A tryptophan sits in a loop of CusF, a copper-binding protein from Klebsiella, just ahead of a strand that carries two methionines. Together they offer a hydrophobic patch to the nanobody we follow here.

The target sequence: MNRQDDTVTTYSANGVIKTWRDNSVSIAHSPVAQLNWPAMTMNFALDDYQGEKLAAGQQVNFTFRQTDSGYALVSITAQ

The starting nanobody: QLQLVESGGGLVQPGGSLRLSCEASGSIDSIDSMAWYRQAPGKQRELVAWISSGGDTDYADSVKGRFTISRDNAKNTVYLQMNSLRPEDTAIYYCAAVDIIGNLPKFHWGKGTPVTVSS

Every structure and every effect on binding below is a computer prediction, not a measurement. Numbering runs sequentially along each chain rather than by an antibody scheme.

At the start, the nanobody's CDR3 loop covers target W37, P38, M40 and M42. CDR1 and CDR2 meet the target around A39, and the framework hydrogen-bonds to target N36. Each variant adds a mutation to the reference, the best design so far, and is compared with it.

When N103->P is applied, binding is predicted to weaken. In CDR3, N103 only grazes target M42, N43 and S69 through Y71, and with proline the nanobody cannot be placed reliably. Proline restricts the backbone and lacks an amide hydrogen, either of which might matter here.

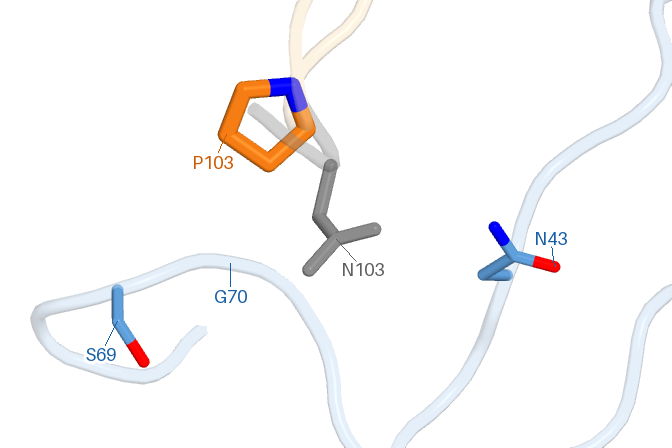
N103->P beside target N43, S69 and G70, with the old side chain in gray, the new one in orange and target residues in blue. Dashes in these pictures mark polar contacts in a single prediction; a bond that most other predictions lack is treated as absent in the text.

Should the binder carry I100->L, its predicted affinity holds about steady. Both side chains rest against target M42 from CDR3, which suggests that either aliphatic shape suits the flexible methionine. The reference keeps I100.

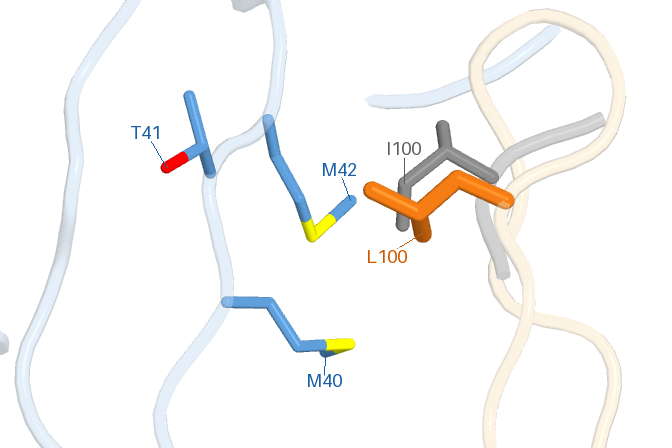
I100->L beside target M40, T41 and M42.

The N103->T variant is expected to associate with CusF more readily than the reference. Where asparagine skimmed the surface, threonine settles against target N43, F44 and A45. Its backbone and its hydroxyl both hydrogen-bond to the backbone of target Y71. A short side chain offering both a methyl and a hydroxyl seems well matched to this spot, and the variant becomes the reference.

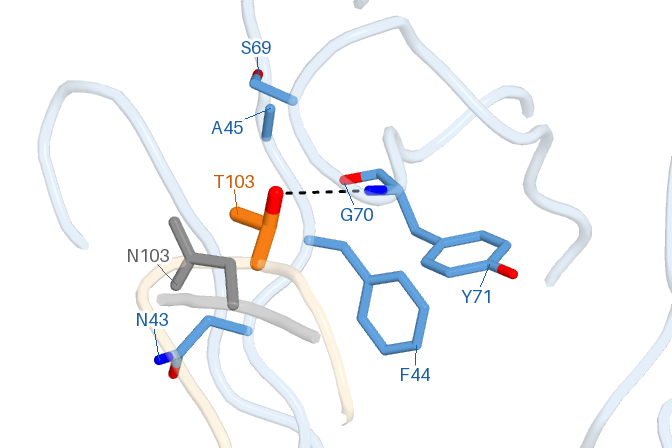
N103->T among target N43, F44, A45, S69, G70 and Y71.

The V98->D variant is predicted to bind far worse. V98, in CDR3, lies in light contact with target P38 and M40, and aspartate leaves the complex without a dependable arrangement. Even a light contact may shield a position from water, making a charge costly there.

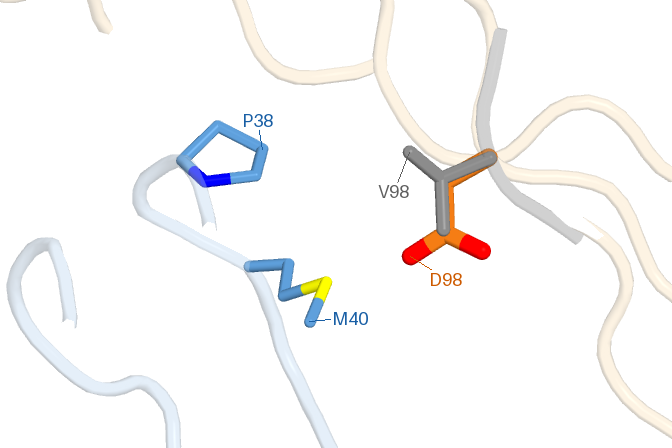
V98->D near target P38 and M40, with the variant laid onto the earlier design's pose.

For the D32->W variant, modelled binding deteriorates. D32 in CDR1 brushes target M40 and T41, whereas tryptophan finds no lasting partner, and binder L104 loses its contact with target G70. The large ring apparently disturbs the fit without adding anything.

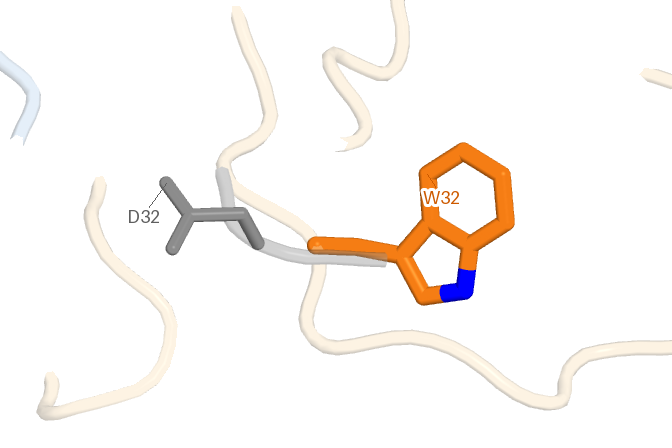
D32->W, with the old binder laid onto the new pose and no target residue close enough to draw.

In the T103->M variant, predicted recognition of CusF is poorer than in the reference. Methionine still meets target N43 and F44 but gives up A45 and the hydrogen bonds to Y71. Elsewhere, binder D32 gains contact with target M40, and binder S33 bonds to the backbone of target A39, seemingly too little to compensate.

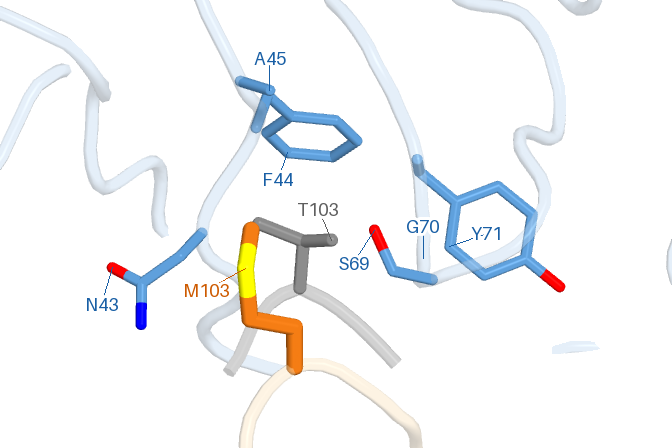
T103->M among target N43, F44, A45, S69, G70 and Y71.

With P105->V, the hold on the target is expected to weaken. P105 in CDR3 nestles against target W37, M40, M42 and Y71. Valine keeps all but Y71, while binder L104 parts from target G70. The proline ring probably both fills this space and shapes the loop around it.

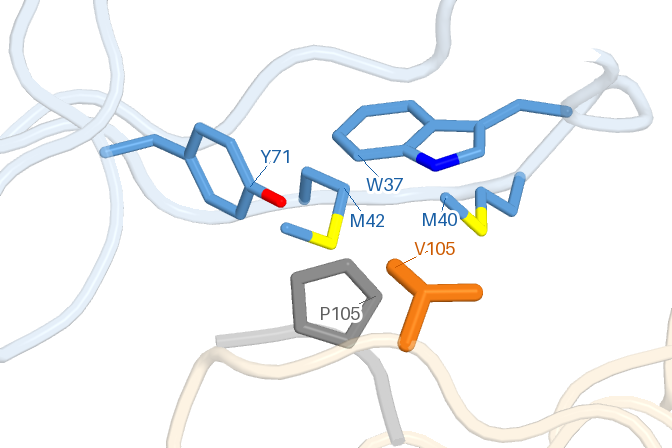
P105->V against target W37, M40, M42 and Y71.

Should the binder carry T103->I, its computed affinity falls. Threonine's fit against target N43 through A45 and its bonds to Y71 give way to an uncertain placement. Isoleucine branches as threonine does, so its extra bulk or missing hydroxyl is the likely problem.

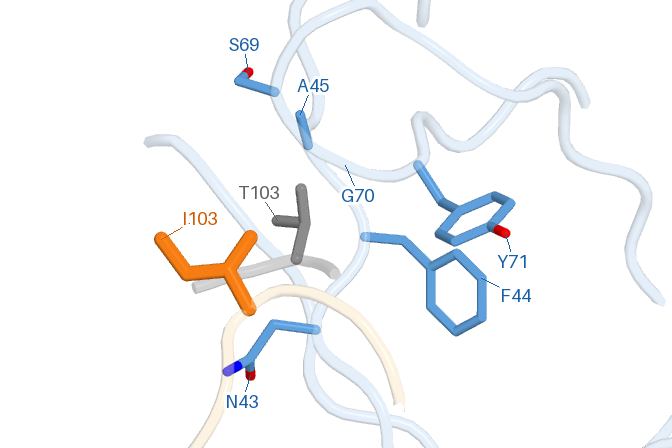
T103->I among target N43, F44, A45, S69, G70 and Y71.

The F107->H variant is predicted to associate far less readily than the reference. F107 in CDR3 lies against target W37 and P38, and with histidine no convincing complex emerges. Tryptophan and proline are good partners for a nonpolar aromatic ring, and the smaller, more polar histidine appears a poor substitute.

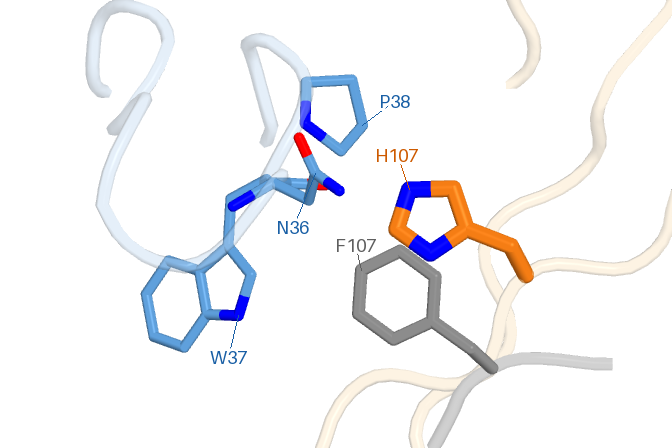
F107->H beside target N36, W37 and P38.

The G102->L variant binds worse in the prediction. The backbone of G102 in CDR3 hydrogen-bonds to target N43, which leucine merely brushes. Binder D32 and S33 pick up contacts with target M40 and A39, respectively, without making up the loss. Glycine may allow a backbone turn that leucine resists.

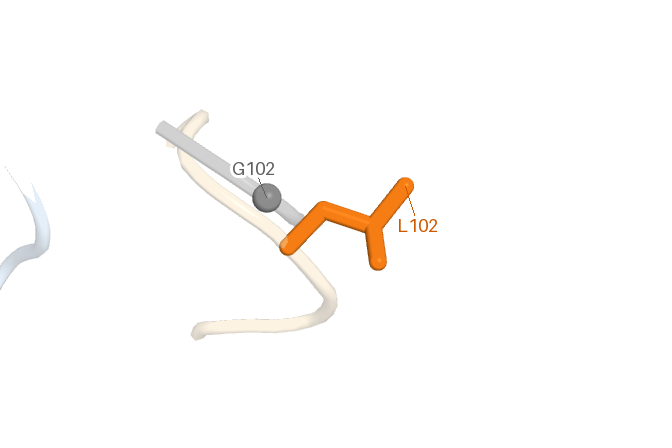
G102->L, with no target residue close enough to draw.

For the I100->Y variant, computed binding deteriorates sharply. Isoleucine leans on target M42, but with tyrosine the nanobody has no well-defined position. Since leucine is tolerated here, the space probably suits a medium aliphatic group and not a long ring with a polar tip.

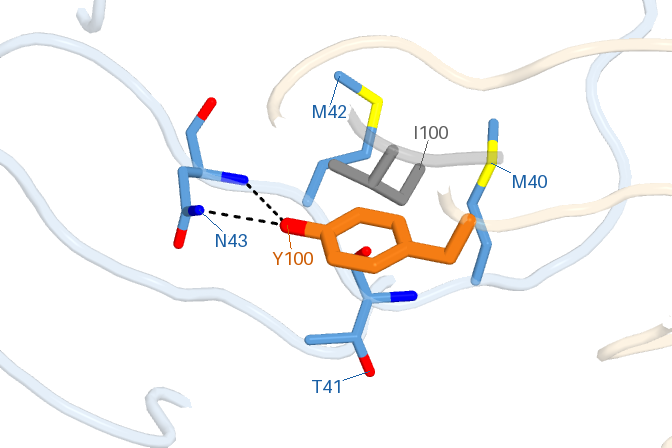
I100->Y beside target M40, T41, M42 and N43.

In the K106->V variant, predicted recognition is greatly improved. Neither residue makes a consistent contact with CusF, so the contacts do not explain the gain. One possibility is that valine steadies CDR3 between P105 and F107, which both face target W37. This variant, carrying N103->T + K106->V, becomes the reference.

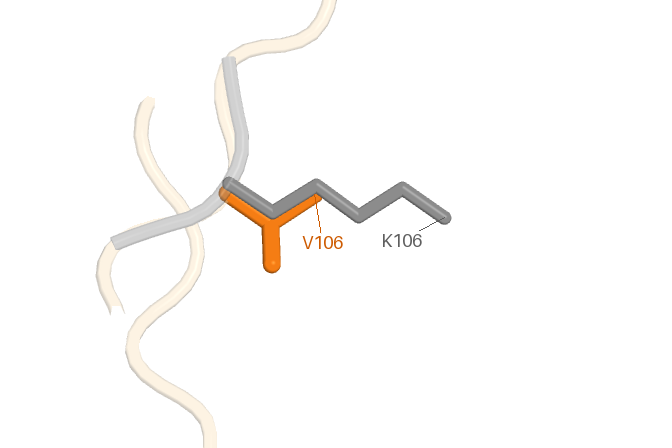
K106->V, with no target residue close enough to draw.

When T103->H is applied, binding is expected to weaken severely. Histidine retains target N43 but loses F44, A45 and the bonds to Y71. The disruption spreads: binder I100 leaves target M42, and binder G102 loses its bond to target N43. The ring is plausibly too bulky to let the loop sit down.

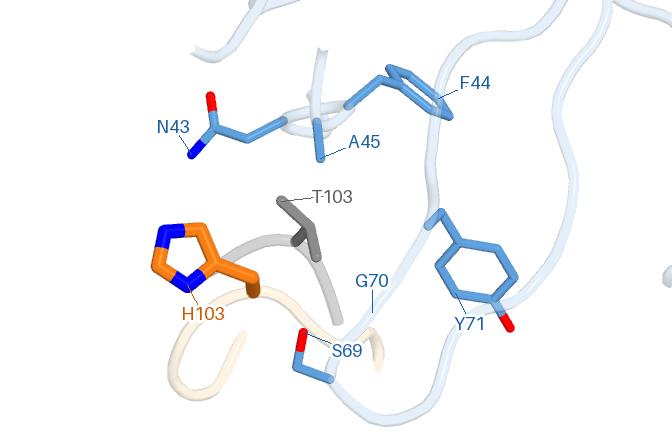
T103->H among target N43, F44, A45, S69, G70 and Y71.

Should the binder carry F107->E, its predicted affinity drops steeply. The ring that covered target W37 and P38 is gone, and the binding geometry becomes unreliable. As with histidine, a polar replacement seems unsuited to this hydrophobic surface.

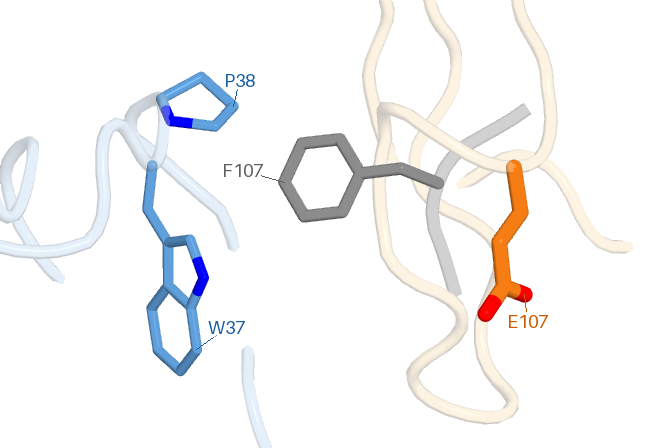
F107->E near target W37 and P38, with the variant laid onto the earlier design's pose.

The S33->G variant is modelled as associating more readily than the reference. S33 in CDR1 hydrogen-bonds to the backbone of target A39, while glycine has no persistent contact. A lost bond does not explain a gain, though removing the side chain might give neighbouring residues room to settle. G33 joins T103 and V106 in the reference.

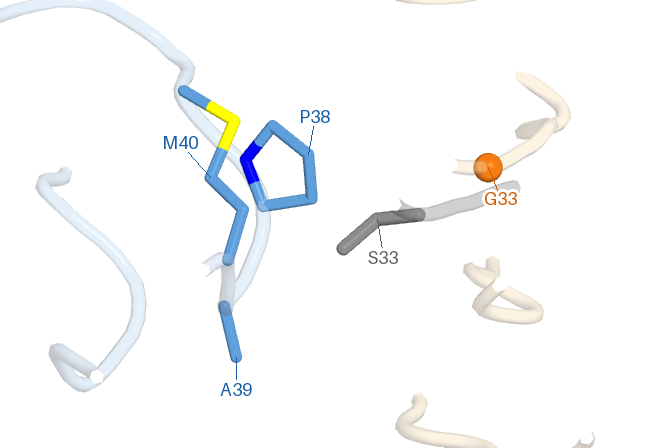
S33->G beside target P38, A39 and M40.

The L104->I variant is predicted to bind far worse. L104 in CDR3 rests on target G70, and isoleucine reaches S69 as well. Binder T103 gains a bond to the backbone of target S69 but loses F44 and A45, and binder G102 no longer bonds to target N43. Branching closer to the backbone may pull CDR3 toward the target's loop and away from its strand.

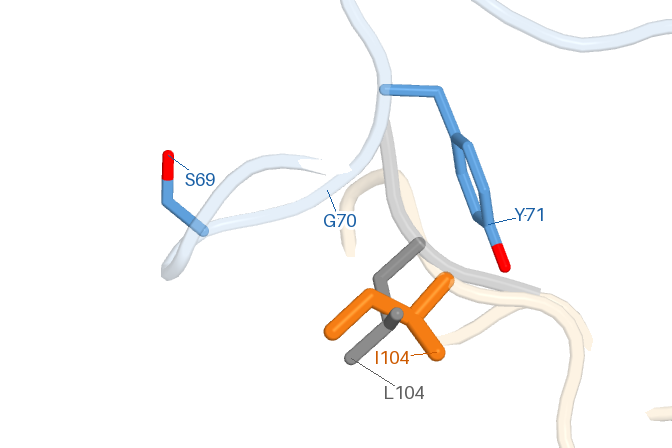
L104->I beside target S69, G70 and Y71.

The best design overall is S33->G + N103->T + K106->V, which has a confidently modelled interface and is predicted to bind far better than the start.

Its sequence: QLQLVESGGGLVQPGGSLRLSCEASGSIDSIDGMAWYRQAPGKQRELVAWISSGGDTDYADSVKGRFTISRDNAKNTVYLQMNSLRPEDTAIYYCAAVDIIGTLPVFHWGKGTPVTVSS

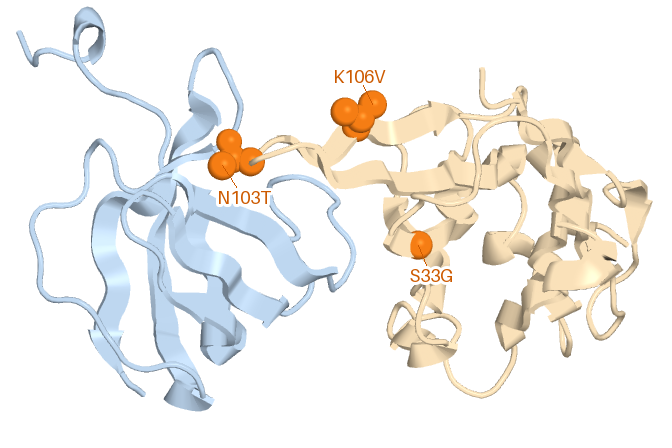
The final complex, with the target in pale blue, the binder in pale orange and the side chains that differ from the start as orange spheres.

Against CusF, the predictions favor a CDR3 that covers the hydrophobic patch with well-sized nonpolar groups: phenylalanine at 107 for target W37 and P38, proline at 105 for target W37, M40, M42 and Y71, and isoleucine or leucine at 100 for target M42. Beside the patch they favor threonine at 103, bonded to the backbone of target Y71 and flanked by glycine at 102 and leucine at 104. Binder Y37, R45 and L47 hydrogen-bond to target N36, and binder W50 covers target P38 and M40, though no variant tests these positions.

Residues without lasting contacts count too, with valine preferred to lysine at 106 and glycine to serine at 33. The changes to avoid are acidic residues at 98 or 107, histidine at 107, large rings at 32 or 100, and proline or bulkier side chains at 103. Even swapping isomers needs care: exchanging leucine and isoleucine is predicted to be harmless at 100 and very costly at 104.